# Editing a minibinder against an SCP2 domain-containing protein

The target is an SCP2 domain-containing protein from a Euryarchaeota archaeon.

Target sequence: MSKMFTEEWFHSFCEMINGDKRYNSNGKGWLWDVDFVIRGDENSNAIKPGLNVRARLKLRDGRCEGVELVKREMERRDGYVIEGKASTWEGVIEGRMTIINAILKGDLSVTGNMRKLTEYILAANDLVRIARMVK

Starting binder sequence: NEEEEEREALFRLVAAVRRRLQEAIRNVDDPEEKEFLQFLYRQLERIAEDAEDEDDFEALGLFIFVILQILNQ

The predicted pose of the binder on its target:
């Protein structure tokens, strides 16, 4: 079992996305990268305070073409950024809280074109479901 | 129970957001913007009516969040 939020974990996530028939269908037409920004904190089992992970998933047309670990100061590109503390991400992925509750409380932030996202809500929700299954 | 109370609150929020969408539709002049808002209204209704399991309710909540981001800008 890969440790959460490592490069290996994100590559497994990308592979599971490609193997998920629901996401493959619901994500058709999607053309934008999604960056997962995880800030380490004292309550995290995975990432210590002061450490950050930014993983860019190359999502295209219902598939994941790859993962890139990027520097946090890279210039903003078209796409989506979902950001929060590692302990918050752990809670969402382990099923202790819903992603919507984390977002509404301000513990996760979402940046990107919301109008485009309205057509792909099921795909977005599929990504959370798949993340919970990554070993 | 807590799960049922959360679902009831979610559907009350659905009703409130549908009302806001109807108001926005009435007040918008741009035909493309009106068509988009009408799409949101129809999709919200469909997703809310079809919701059965926890995965469906999570997707509904996410859709409501996104709609509110659009309406509150």
């Amino acid at each position: 079992m890969s440790k959460m939020f490592t490069e290996e974990w994100f590559h497994s996530f990308c592979e599971m996305i490609n193997g998920d028939k629901r996401y493959n269908s619901n994500g058709k037409g999607w053309l934008w990268d999604v960056d997962f920004v995880i800030r380490g904190d004292e309550n995290s089992n995975a990432i210590k305070p002061g450490l950050n992970v930014r993983a860019r998933l190359k999502l295209r047309d219902g598939r994941c073409e790859g993962v890139e670990l990027v520097k946090r100061e890279m210039e903003r590109r078209d796409g989506y950024v979902i950001e929060g503390k590692a302990s918050t991400w752990e809670g969402v992925i382990e099923g202790r809280m819903t992603i919507i509750n984390a977002i509404l409380k301000g513990d996760l932030s979402v940046t990107g074109n919301m109008r485009k996202l309205t057509e792909y809500i099921l795909a977005a929700n599929d990504l959370v479901r798949i993340a919970r299954m990554v070993k | 129970n807590e799960e049922e109370e959360e679902r009831e609150a979610l559907f009350r929020l659905v009703a409130a957001v549908r009302r806001r969408l109807q108001e926005a539709i009435r007040n918008v002049d741009d035909p493309e913007e009106k068509e988009f808002l009408q799409f949101l209204y129809r999709q919200l209704e469909r997703i809310a009516e079809d919701a059965e399991d926890e995965d469906d309710f999570e997707a509904l909540g996410l859709f409501i969040f996104v709609i509110l981001q659009i309406l509150n800008q």

All structures and effects on binding described here are computed predictions, not measurements.

## Design 1: E33W+E58H+I70D

E33W+E58H+I70D is predicted to bind far worse than the starting binder, which serves as the reference. In the reference, binder E33 and E58 form salt bridges with target R115 and R132, respectively, and binder I70 rests against target M114 and R115. The edits remove both acids and put a charge into a nonpolar contact. Any of these could be costly, but the variant cannot be placed reliably on the target, and their effects cannot be separated.

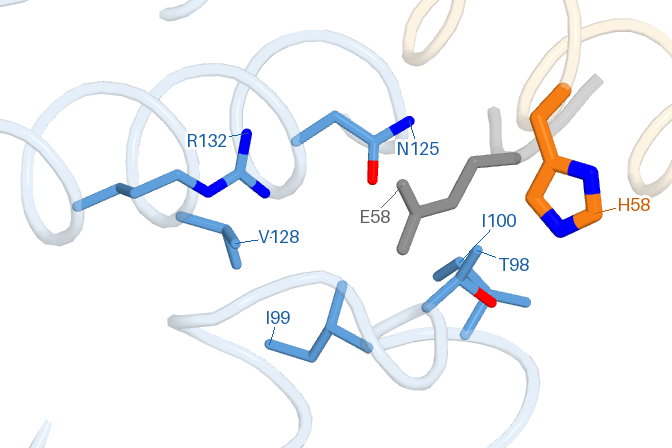
E58H, with the old side chain in gray, the new one in orange, and target residues including T98, I99 and R132 in blue. Only one of the repeated predictions is pictured each time, with dashes for its possible hydrogen bonds; only those that persist from model to model count as bonds in the text.

## Design 2: F65I

F65I is predicted to strengthen binding. On binder helix 3, isoleucine keeps the phenylalanine's contacts with target I100 and I103 and also reaches L104, suggesting that a branched aliphatic chain fits this hydrophobic patch better than a flat ring. Elsewhere, binder L62 gains contact with target N125, while binder E58 loses its packing and backbone hydrogen bond with target I99. This design becomes the reference.

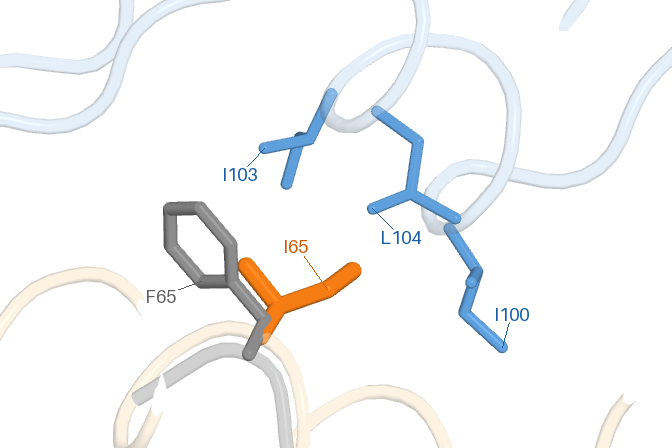
F65I beside target I100, I103 and L104.

## Design 3: E33V

The calculation strongly disfavors E33V. Valine on helix 2 cannot replace the glutamate's salt bridge to target R115 and finds no lasting contact of its own. Binder I70 also loses its contact with R115, so the acid may both balance the arginine's charge and hold it in position for packing.

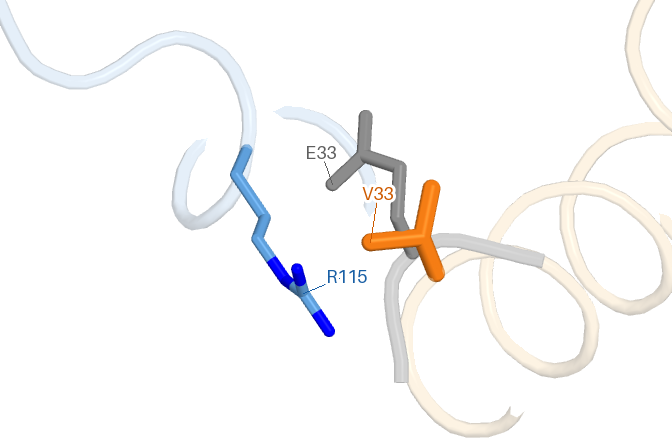
E33V beside target R115.

## Design 4: V66H

V66H is predicted to diminish binding sharply. In the reference, this helix 3 valine nestles among target M114, L117 and I121. The variant has no reliable bound structure, but a larger, polar ring is probably hard to accommodate among these nonpolar side chains.

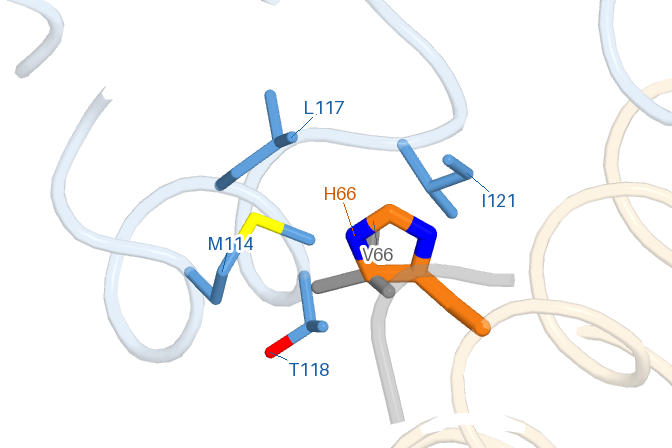
V66H with target M114, L117, T118 and I121.

## Design 5: F36L

F36L is computed to be highly unfavorable. Both side chains lie against target R115 from helix 2, and binder V66 even gains contact with target T118, so the contacts alone do not explain the result. One possibility is that the aromatic face offers the arginine a cation–π interaction that leucine cannot provide.

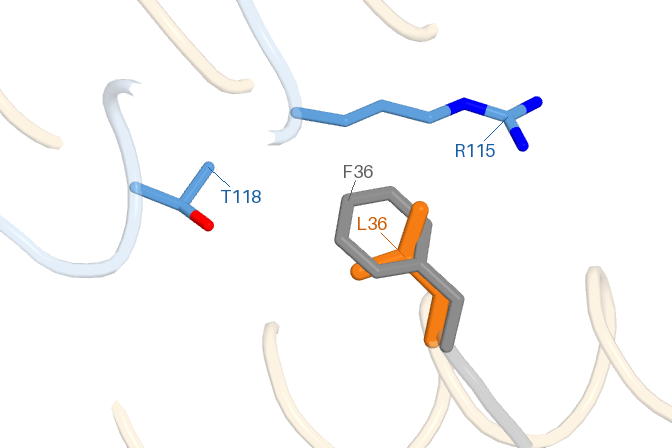
F36L near target R115 and T118.

## Design 6: V66Y

With V66Y, the design is predicted to bind far worse. Tyrosine brings a bulky ring and a hydroxyl to the site where valine meets target M114, L117 and I121. No dependable binding arrangement emerges, but together with V66H the result suggests that there is little room for a ring here.

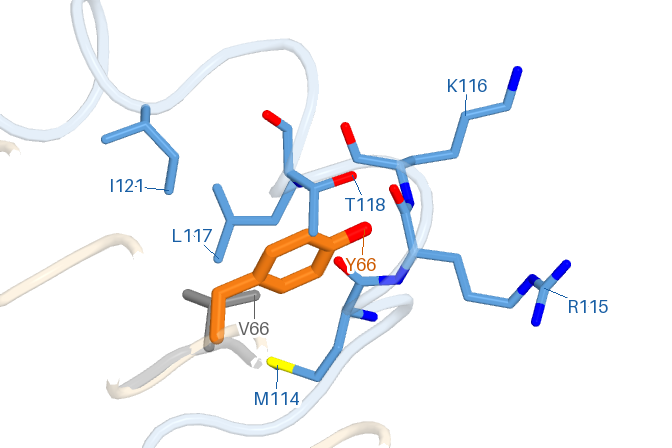
V66Y laid onto the reference pose, with target residues including M114, L117 and I121.

## Design 7: E58Q

E58Q is predicted to boost binding. In the reference, this helix 3 glutamate holds only a salt bridge to target R132. Glutamine gives that up, but packs against target I99, N125 and V128 and forms a hydrogen bond to N125. A neutral amide is easier to bury than a carboxylate and can donate hydrogen bonds, which may suit this partly nonpolar surface. E58Q joins F65I in the reference.

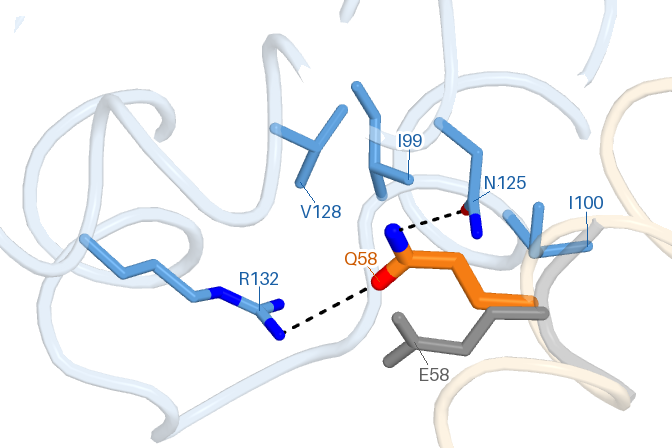
E58Q among target I99, I100, N125, V128 and R132.

## Design 8: E6L

E6L leaves predicted binding about the same. The helix 1 glutamate has no persistent contact with the target, whereas leucine reaches target T98 and I100. This added packing apparently contributes little, and the edit is not carried forward.

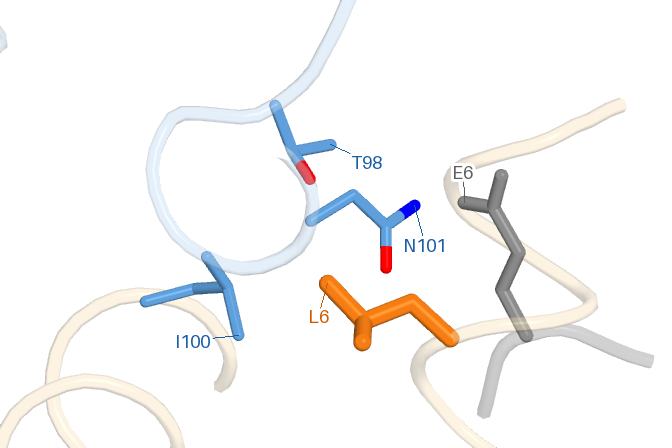
E6L near target T98, I100 and N101.

## Design 9: I70T

I70T is computed to be roughly neutral. Near the end of helix 3, threonine keeps the contact with target R115 and trades packing against target M114 for a hydrogen bond to its backbone. Binder F39, L62 and V66 gain contacts with target E119, I121 and T118, respectively. These gains may offset the lost nonpolar surface, and the reference keeps I70.

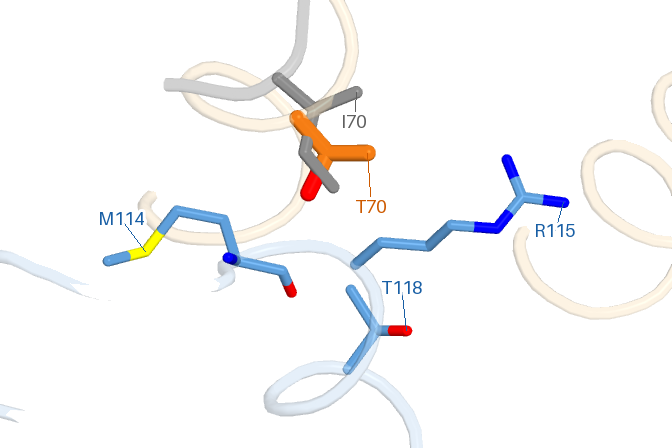
I70T with target M114, R115 and T118.

## Design 10: L13R+E33D+I65L

L13R+E33D+I65L is predicted to weaken binding. The contacts offer no clear reason: binder residue 13 still only grazes target L104, D33 keeps the salt bridge to target R115, and L65 still meets target I100, I103 and L104. The shorter acid, the different branching or the new charge near a hydrophobic patch could each be responsible.

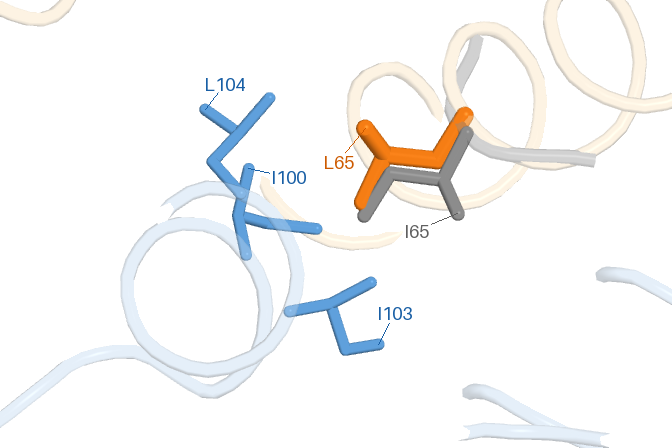
I65L against target I100, I103 and L104.

## Design 11: F39L+L62I+I70K

F39L+L62I+I70K is strongly disfavored by the calculation. In the reference, binder F39 brushes target T118, L62 contacts target I100 and N125, and I70 contacts target M114 and R115. Lysine might be repelled by that arginine, and a β-branched residue at position 62 might disturb the packing. The variant's placement is too uncertain to check either idea, and no single edit can be blamed.

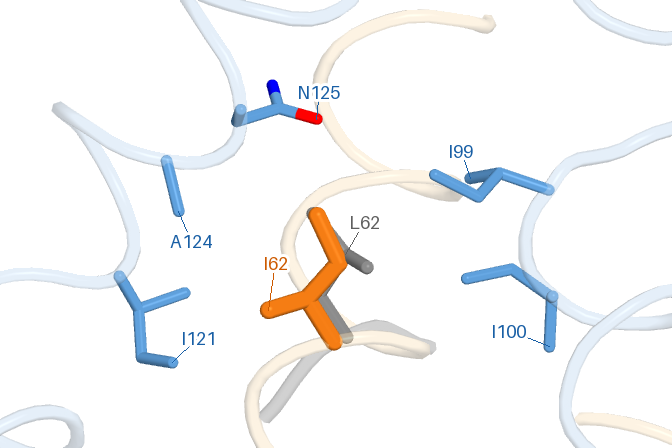
L62I laid onto the reference pose, with target I99, I100, I121, A124 and N125.

## Design 12: V28T+R46K+I70V

V28T+R46K+I70V is predicted to bind about as well as the reference. Binder positions 28, in a loop, and 46, on helix 2, make no stable target contact before or after. Valine at position 70 preserves the packing against target M114 and R115, while binder F39 and L62 pick up target E119 and I121, respectively. As with threonine, a smaller β-branched residue seems tolerated. None of these edits is retained.

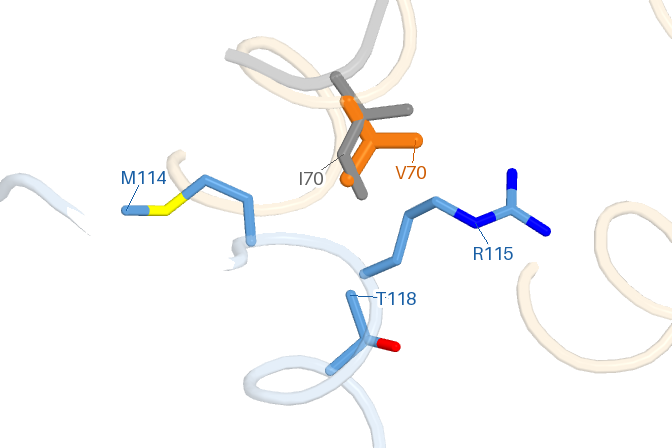
I70V with target M114, R115 and T118.

## Design 13: A59Q

A59Q is computed to be unfavorable. The helix 3 alanine sits against target N125, and its backbone forms a hydrogen bond to that residue. Glutamine loses both interactions and lies against target I121 and L122 instead. A small side chain probably allows the close approach that the hydrogen bond requires.

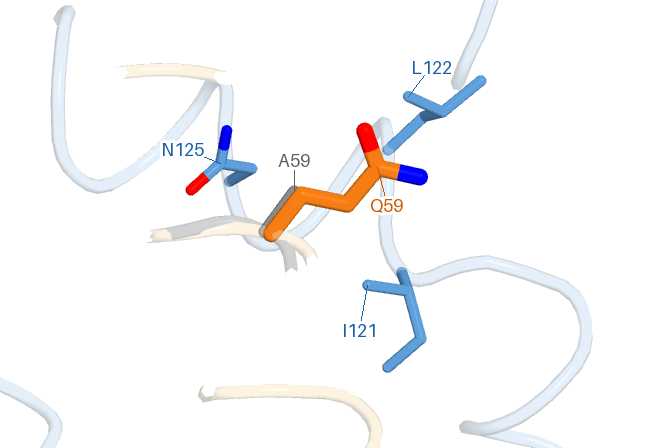
A59Q near target I121, L122 and N125.

## Design 14: D50N+G61L+I65Y

Together, D50N+G61L+I65Y are predicted to diminish binding. Binder position 50 remains without a regular target contact, and L61 packs against target I100, which glycine only skimmed. However, Y65 lacks the isoleucine's contact with target L104, and binder Q58 loses its packing and hydrogen bond with target N125, although binder L62 gains target I121. Added bulk on helix 3 may shift its fit, but this design cannot show which edit matters.

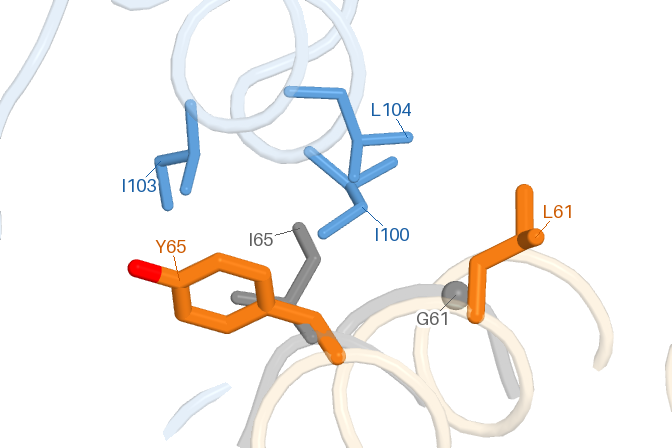
I65Y and G61L beside target I100, I103 and L104.

## Design 15: I65Y

I65Y alone is predicted to weaken binding. Tyrosine keeps contact with target I103 and reaches V110, but gives up I100 and L104. This edit could therefore account for the previous result. It also agrees with F65I in suggesting that the patch accommodates isoleucine better than an aromatic ring.

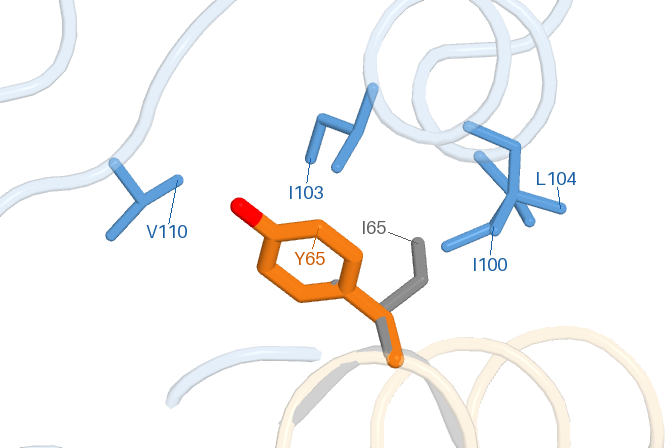
I65Y with target I100, I103, L104 and V110.

## Design 16: V66Q

The calculation heavily disfavors V66Q. No trustworthy complex is obtained to show what replaces the valine's contacts with target M114, L117 and I121. Glutamine is flexible, so ring rigidity cannot be the whole difficulty at this position. Histidine, tyrosine and glutamine are all larger and more polar than valine, and either property could explain their shared outcome.

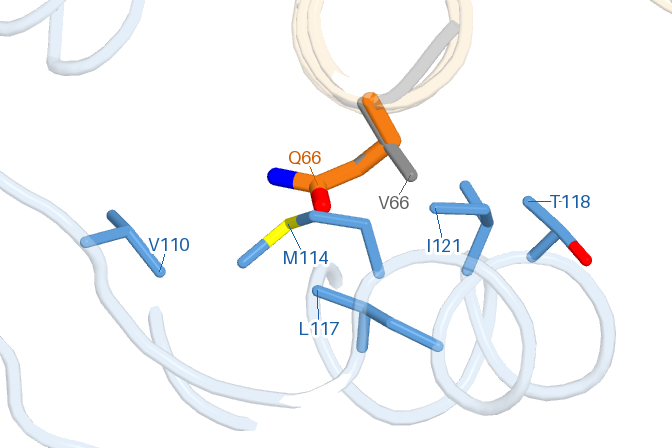
V66Q laid onto the reference pose, with target V110, M114, L117, T118 and I121.

## Design 17: F39W+I47L+D55Y

F39W+I47L+D55Y is favored by the calculation. On helix 2, W39 lies against target T118 and E119, where phenylalanine only brushed T118, and L47 comes just within reach of target I121. On helix 3, Y55 gives up the aspartate's salt bridge to target R22 and its side-chain hydrogen bond to target N125. It instead spreads over target R22, N125, D126 and R129, with hydrogen bonds to D126 and the L122 backbone. Target I121 also gains binder L62 as a partner and loses binder V66.

Broader packing may explain the gain, though this design alone cannot assign it to one edit. All three enter the reference.

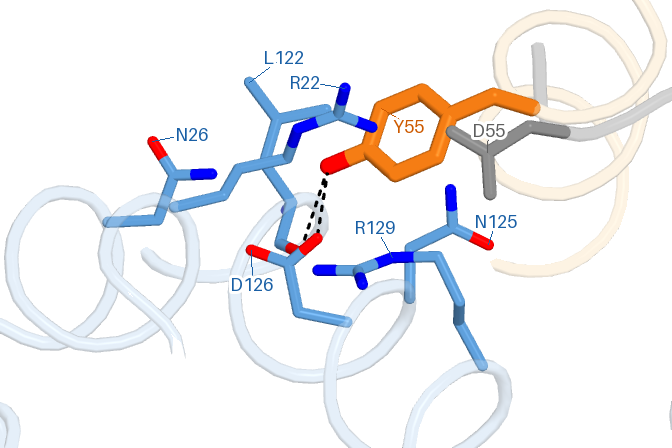
D55Y among target R22, N26, L122, N125, D126 and R129.

## Design 18: Y55D

The reversion Y55D has little effect on predicted binding. Aspartate recovers the salt bridge to target R22 and the side-chain hydrogen bond to target N125, while the binder's backbone bond to N125 persists with either residue. These polar interactions appear to be worth about as much as the tyrosine's wider footprint. The preceding gain therefore probably comes from F39W, I47L or both. The reference keeps Y55.

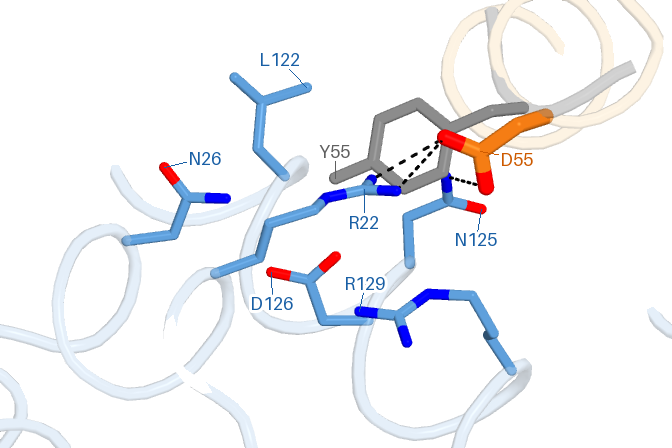
Y55D among target R22, N26, L122, N125, D126 and R129.

## The combined edits: F39W+I47L+D55Y+E58Q+F65I

Design 17 is the best overall. It is predicted to bind far better than the starting binder, and its interface is modelled with confidence.

Final binder sequence: NEEEEEREALFRLVAAVRRRLQEAIRNVDDPEEKEFLQWLYRQLERLAEDAEDEYDFQALGLFIIVILQILNQ

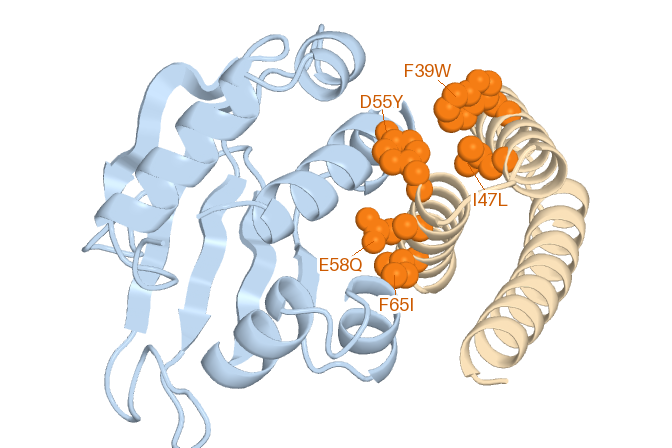
The final complex, with the target in pale blue, the binder in pale orange, and side chains that differ from the start as orange spheres.

## What this target wants from a binder

The predictions favor a closely fitted nonpolar face on binder helix 3. Valine suits position 66, against target M114, L117 and T118, and isoleucine suits position 65, against target I100, I103 and L104. Binder L62 and F63 cover target I121, although neither is edited alone. Position 70 is more permissive, accepting isoleucine, valine or threonine.

Around target R115, the calculation favors an acid at binder position 33 and an aromatic ring at 36. Around target N125, it favors neutral glutamine at binder position 58 and small alanine at 59, with either tyrosine or aspartate at 55. Tryptophan at 39 and leucine at 47 appear helpful as a pair, though their separate contributions are unknown.

The edits most clearly disfavored are larger, polar residues at binder position 66 and loss of the acid at 33 or the ring at 36. Aromatic residues at 65 and glutamine at 59 carry smaller predicted penalties. Extra contacts alone, as at positions 6 and 55, do not ensure stronger predicted binding.